# An antibody Fv against a Snf2 family protein

The binder covers a surface of the Snf2 family protein from Tetragenococcus muriaticus where several strands lie beside short helices. In the starting antibody Fv, the heavy chain lies mostly over the strands, while the light chain pairs with a strand edge and reaches the helices.

Target sequence: MLSFQVSKGTDGFDLSIHYDFDKVYQYYGWALFSGQIVELSAEQMDIYLTMKQLLKRLEKPVITYPQAELSVLFKQVLPLLEKIGEVQVDQQVYQYISNEPLFLRFYLKNVKE

Starting design: VH: QVQLVQSGAEVKKPGESVKVSCKASGYTYTNYFMHWVRQAPGQGLEWMGWIHIGTGNTQYNEKFKGRVTITADKSTSTAYMELSSLRSEDTAVYYCARLRLKKAYWGQGTTVTVSS VL: DIQMTQSPSSLSASVGDRVTITCKASQNIDYRLAWYQQKPGKAPKLLISSATTLQSGVPSRFSGSGSGTDFTLTISSLQPEDFATYFCQQLLYSPRTFGQGTKVEIK

The structures are computed, and each effect on binding is a judgment drawn from a prediction of the interface, not a measurement. Numbering is sequential along each chain. Binder residues are marked heavy or light, and all others belong to the target. Each step mutates the baseline, the best design so far.

## The heavy CDR-H1 and CDR-H2 loops and their light-chain partners

Step 1 combines heavy p.Asn31Gly, heavy p.Phe33Tyr and light p.Gln27Ile. Heavy Asn31 hydrogen-bonds to Ser3 and the backbone of Met1 and Tyr19, heavy Phe33 rests on Ser3, His18, Glu86 and Gln88, and light Gln27 lies against Tyr94.

The variant comes out far ahead in the prediction and becomes the baseline. Heavy Tyr33 adds a hydrogen bond to His18, light Ile27 reaches Ile97 as well as Tyr94, and heavy Gly31 only grazes the target. The new hydroxyl and nonpolar contact may both help, but their shares cannot be separated.

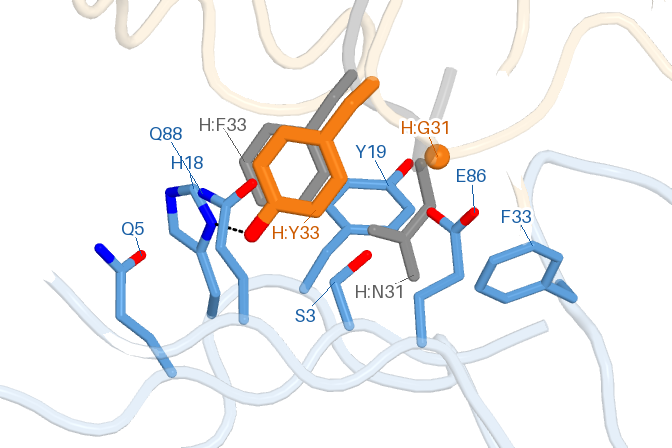
Heavy p.Asn31Gly and p.Phe33Tyr near Ser3, His18, Tyr19 and Gln88, with old side chains gray, new ones orange and target residues blue. Here and below, any dashes link polar atoms that lie close in one sampled model; some don't hold up in repeat predictions, and the text doesn't count them.

Step 2 pairs heavy p.Gly54Glu with light p.Ser94Pro. Heavy Gly54, in CDR-H2, skims Tyr19, while light Ser94, in CDR-L3, forms backbone hydrogen bonds with Val89 and Gln91. The pair is predicted to bind far worse and is dropped. The variant has no reliable placement on the target. Proline lacks a backbone NH and may break the strand pairing, though the glutamate could also contribute.

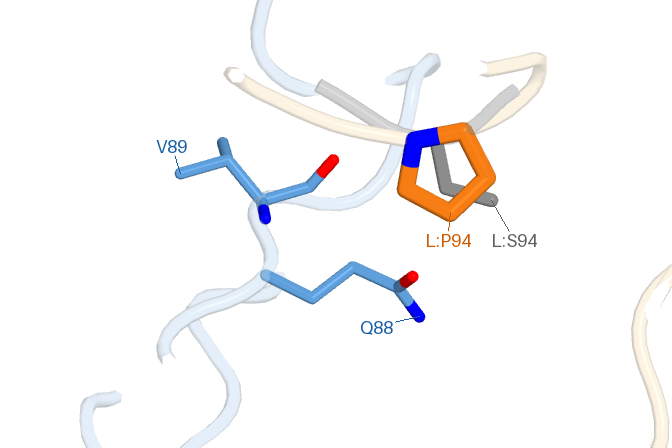
Light p.Ser94Pro beside Gln88 and Val89, with the variant laid onto the baseline pose.

Step 3 makes heavy p.Thr28Gln, heavy p.Tyr33Ser and light p.Arg96Trp. The old residues hydrogen-bond to Gln36, His18 and the Val87 backbone, respectively. A much weaker binder is expected, so the baseline stands. The modelled complex is too uncertain to show new contacts, but removing the ring over His18 and Gln88 is one plausible cost.

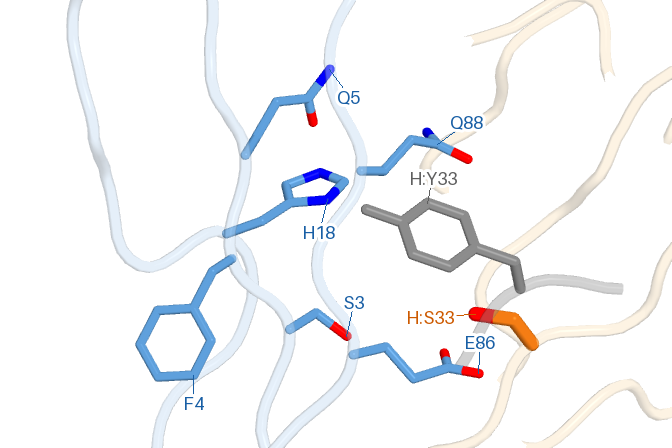
Heavy p.Tyr33Ser near His18, Glu86 and Gln88, with the variant laid onto the baseline pose.

## The strand edge around Val89

Step 4 introduces light p.Tyr93Phe in CDR-L3, where the tyrosine lies against Val89, Tyr94 and Ile97. The mutation is predicted to bind better and is kept. Light Phe93 still touches Val89 and Tyr94, and farther away heavy Thr30 gains hydrogen bonds to Tyr19 and Ser34. This largely nonpolar patch probably suits a ring without a hydroxyl, which is costly to bury unpaired.

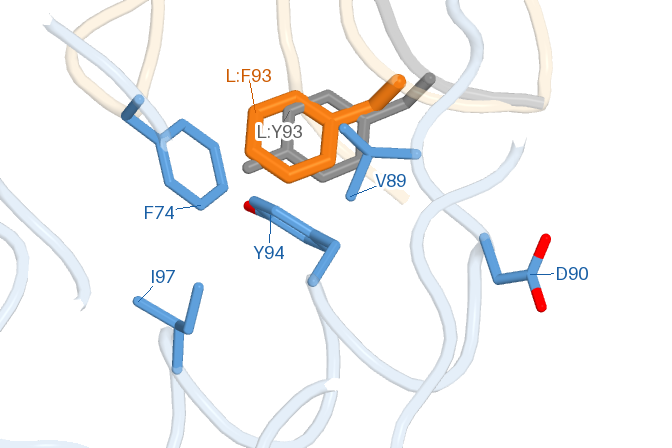
Light p.Tyr93Phe among Phe74, Val89, Tyr94 and Ile97.

Step 5 combines heavy p.Tyr29Asn, heavy p.Tyr33Arg and light p.Ser94Thr. Heavy Tyr29 contacts target Phe33, Gln36 and Val38, heavy Tyr33 covers His18, Glu86 and Gln88, and light Ser94 also touches Gln88.

The variant falls far behind in the prediction and is discarded. Heavy Arg33 forms a salt bridge with Glu86 and a hydrogen bond to Gln5 but leaves His18. Heavy Asn29 loses Gln36 and Val38, and light Thr94 keeps its backbone bonds but loses Gln88. The new polar contacts apparently cannot replace the lost packing.

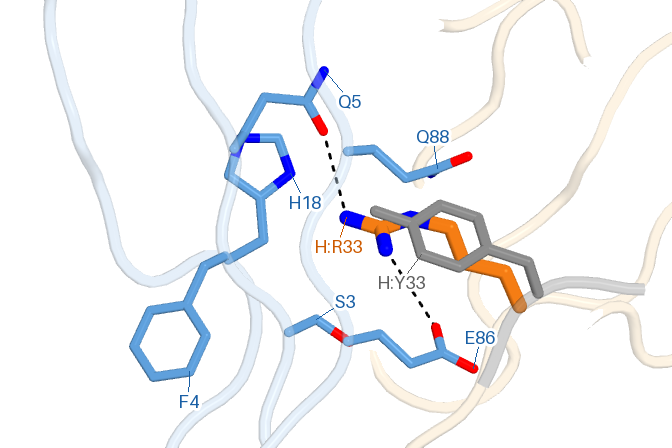
Heavy p.Tyr33Arg near Gln5, His18, Glu86 and Gln88.

Step 6 joins heavy p.Tyr27Phe and heavy p.Gln59Trp. Heavy Tyr27 has no consistent target contact, whereas heavy Gln59 hydrogen-bonds to Gln91. Predicted binding is far worse, and neither is kept. Heavy Phe27 stays off the target, heavy Trp59 only brushes Gln91, and heavy Thr55 loses its bond to His18. Trading a polar partner for a bulky ring may be responsible, although an effect of heavy Phe27 on loop shape remains possible.

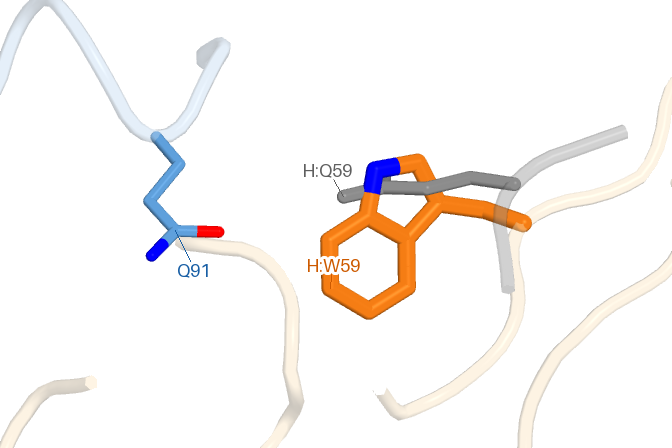
Heavy p.Gln59Trp beside Gln91.

## The helix from Phe74 to Glu82

Step 7 makes light p.Asp30Glu, light p.Tyr31Glu and light p.Phe93Tyr. In CDR-L1, light Asp30 forms a salt bridge with Lys75 and light Tyr31 hydrogen-bonds to Glu82, while light Phe93 sits on Val89 and Tyr94. The result is expected to be a much weaker binder and is set aside. No dependable pose emerges. Light Glu31 may repel Glu82, and the tyrosine undoes step 4.

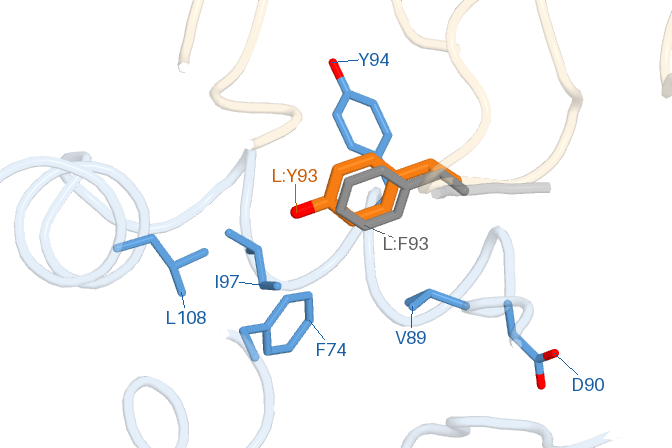
Light p.Phe93Tyr near Val89, Tyr94 and Ile97, with the variant laid onto the baseline pose.

Step 8 pairs heavy p.Tyr27Ser, at a position without steady contact, with light p.Leu92Arg. Light Leu92 nestles against Phe74 and Val89 and pairs with the Val89 backbone. This design comes out far behind in the prediction, leaving the baseline unchanged. Its position on the target is unresolved. A charge in this nonpolar patch is a likely liability, though the step does not isolate it.

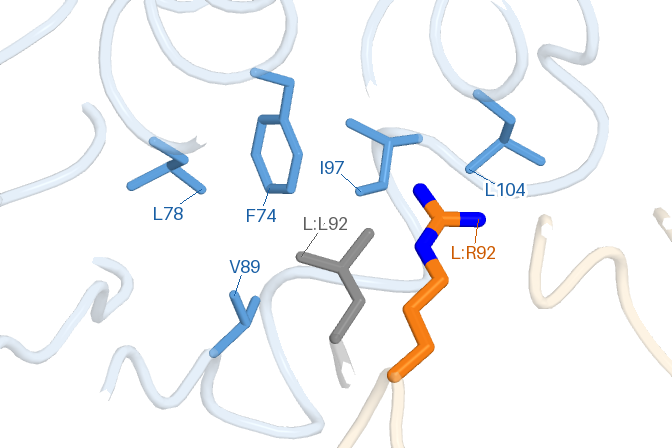
Light p.Leu92Arg among Phe74, Leu78, Val89 and Ile97.

## The rim near Met1 and Tyr19

Step 9 tests heavy p.Gly54Leu, where the glycine makes only glancing contact with Tyr19. It is predicted to bind worse and is not retained. Heavy Leu54 presses on His18 and Tyr19, and heavy Tyr32 gains contacts with Met1 and Leu2, but heavy Thr30 loses its bonds to Tyr19 and Ser34. The added bulk seems to shift neighboring CDR-H1, so new contacts need not mean a net gain.

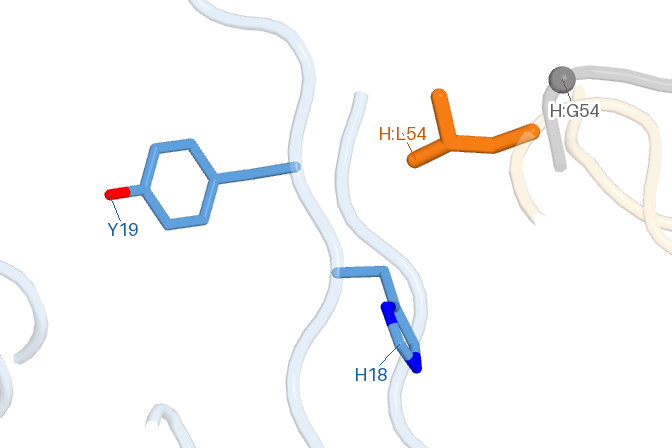
Heavy p.Gly54Leu beside His18 and Tyr19.

Step 10 applies heavy p.Thr30Asp to the threonine that hydrogen-bonds to Tyr19 and Ser34. A weaker binder is expected, and the threonine stays. Heavy Asp30 makes no lasting contact, and heavy Tyr33 loses its hold on His18. A carboxylate may prefer solvent here and draw the loop out of place.

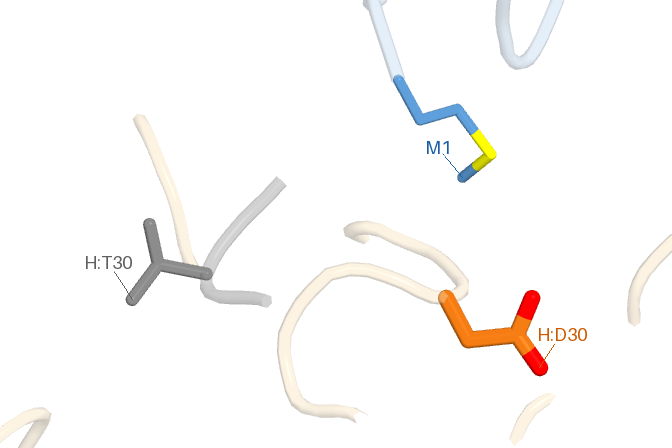
Heavy p.Thr30Asp near Met1, with the old binder laid onto the new pose.

## CDR-H3 and the light-chain contacts

Step 11 combines heavy p.Arg100Thr and light p.Pro95Asn. Heavy Arg100 only grazes Met1 and Glu86, and light Pro95 rests on Gln91. The pair comes out ahead in the prediction and becomes the baseline.

Direct contacts change little: heavy Thr100 skims Glu86 and light Asn95 stays on Gln91. Elsewhere, heavy His35 gains a hydrogen bond to Gln88 and heavy Asn57 settles against His18, while light Ser94 loses its backbone bond to Gln91. The loops may be readjusting, but the contacts do not clearly explain the gain.

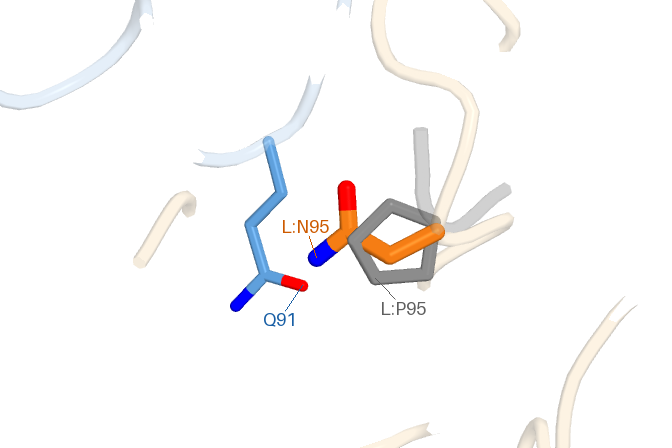
Light p.Pro95Asn beside Gln91.

Step 12 makes heavy p.Arg98Lys and light p.Asn28Ser. Heavy Arg98 forms a salt bridge with Glu86, while light Asn28 bonds to the backbone of Leu102 and Phe103 and touches Leu108. The variant is predicted to bind worse and is dropped. Neither new residue holds a steady contact, although light Arg96 now pairs with Glu86. Both replacements are conservative but shorter, and may lack the needed reach.

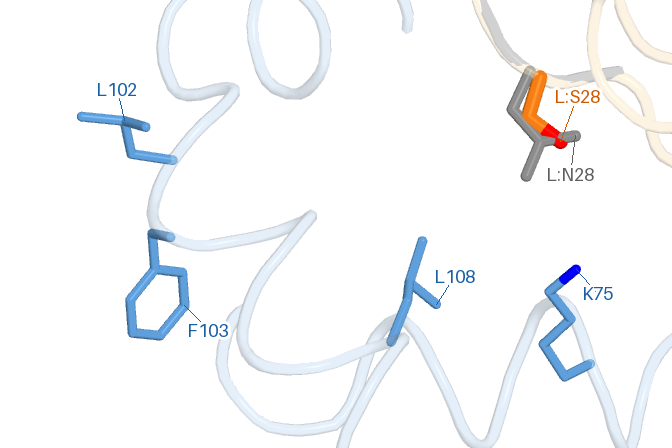
Light p.Asn28Ser near Lys75, Leu102, Phe103 and Leu108.

## The surface around His18 and Gln88

Step 13 pairs heavy p.Thr30Val with heavy p.Thr55Ser. Heavy Thr30 hydrogen-bonds to Tyr19, and heavy Thr55 bonds to His18 while touching both residues. The prediction is about level with the baseline, which is retained. Heavy Val30 leans on Tyr19, and heavy Ser55 makes only faint contact. These hydrogen bonds therefore seem dispensable, suggesting that step 10 reflects the added charge more than the missing hydroxyl.

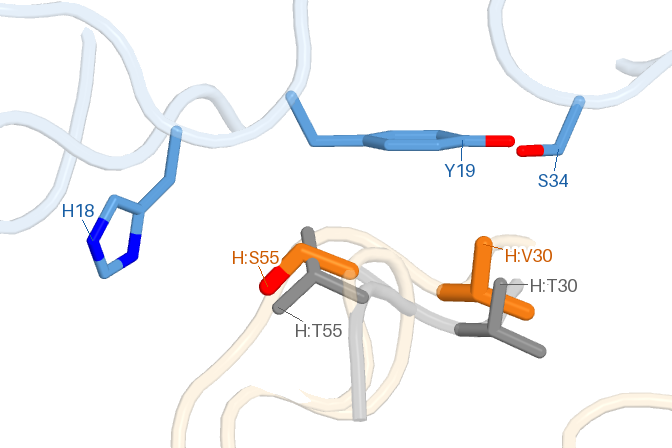
Heavy p.Thr55Ser and p.Thr30Val near His18, Tyr19 and Ser34.

Step 14 restores two starting residues through heavy p.Tyr33Phe and light p.Asn95Pro. Heavy Tyr33 covers Ser3, His18, Glu86 and Gln88 and hydrogen-bonds to His18, while light Asn95 touches Gln91. A far weaker binder is expected, so neither reversion is kept. Both residues retain their packing, but the bond to His18 disappears, as does the one from heavy His35 to Gln88. These polar links probably matter, though either mutation could dominate.

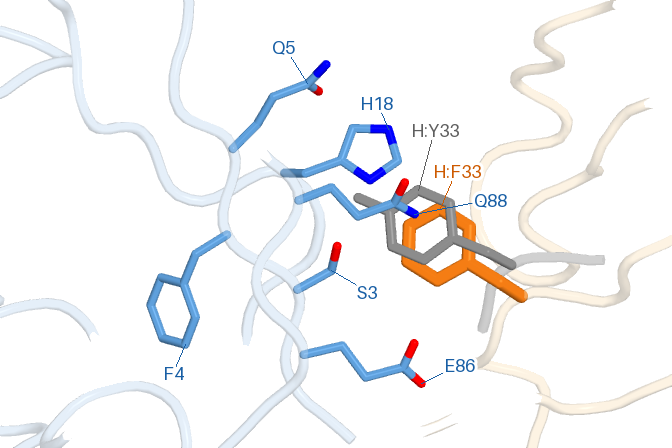
Heavy p.Tyr33Phe near Ser3, His18, Glu86 and Gln88.

Step 15 combines light p.Ser94Tyr and light p.Asn95Thr. Light Ser94 touches Gln88 and pairs with the Val89 backbone, and light Asn95 lies on Gln91. The variant comes out far behind in the prediction and is discarded. Light Tyr94 keeps the pairing and spreads onto Gln5 and Asp90, but light Thr95 nearly leaves Gln91 and heavy His35 loses Gln88. The large ring may crowd the heavy chain, which also loses packing on His18 and Tyr19.

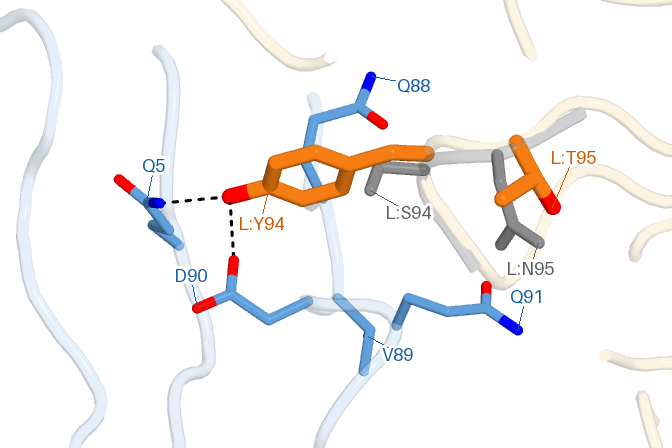
Light p.Ser94Tyr and p.Asn95Thr near Gln5, Gln88, Val89, Asp90 and Gln91.

## The whole interface

The best design is the baseline from step 11, which has a confidently modelled interface and is predicted to bind far better than the start. It carries heavy p.Asn31Gly, p.Phe33Tyr and p.Arg100Thr, and light p.Gln27Ile, p.Tyr93Phe and p.Pro95Asn. Only the benefit of light p.Tyr93Phe is shown in isolation.

Final design: VH: QVQLVQSGAEVKKPGESVKVSCKASGYTYTGYYMHWVRQAPGQGLEWMGWIHIGTGNTQYNEKFKGRVTITADKSTSTAYMELSSLRSEDTAVYYCARLTLKKAYWGQGTTVTVSS VL: DIQMTQSPSSLSASVGDRVTITCKASINIDYRLAWYQQKPGKAPKLLISSATTLQSGVPSRFSGSGSGTDFTLTISSLQPEDFATYFCQQLLFSNRTFGQGTKVEIK

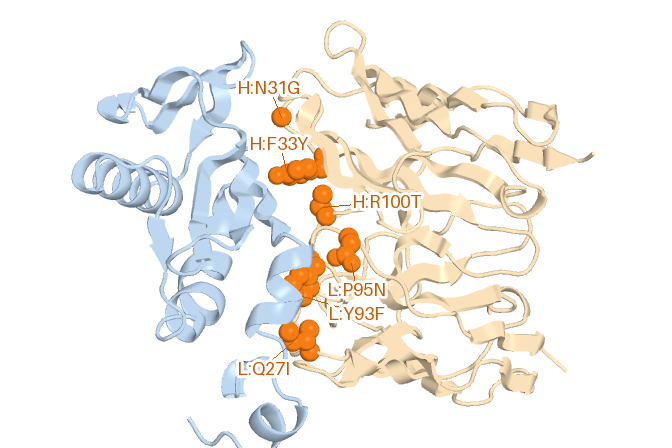
The final complex, with the target pale blue, the binder pale orange and side chains that differ from the start as orange spheres.

On the light chain, the predictions favor nonpolar light Ile27, Leu92 and Phe93 across the patch formed by target Phe74, Val89, Tyr94 and Ile97. They also favor small light Ser94 at the strand edge, light Asn95 beside it, and light Asn28 against the backbone around Phe103. On the heavy chain, they favor rings at heavy 29 and 33, the latter with a hydroxyl for His18, and glycine at heavy 54. The favored design matches charges too: heavy Arg98 with Glu86, light Arg32 with Glu82, and light Asp30 with Lys75.

Single mutations argue against aspartate at heavy 30 and leucine at heavy 54. Less directly, the predictions for combined mutations disfavor charge at light 92, acid facing Glu82, proline or bulk at light 94, tryptophan at heavy 59, and shorter side chains at heavy 98 and light 28.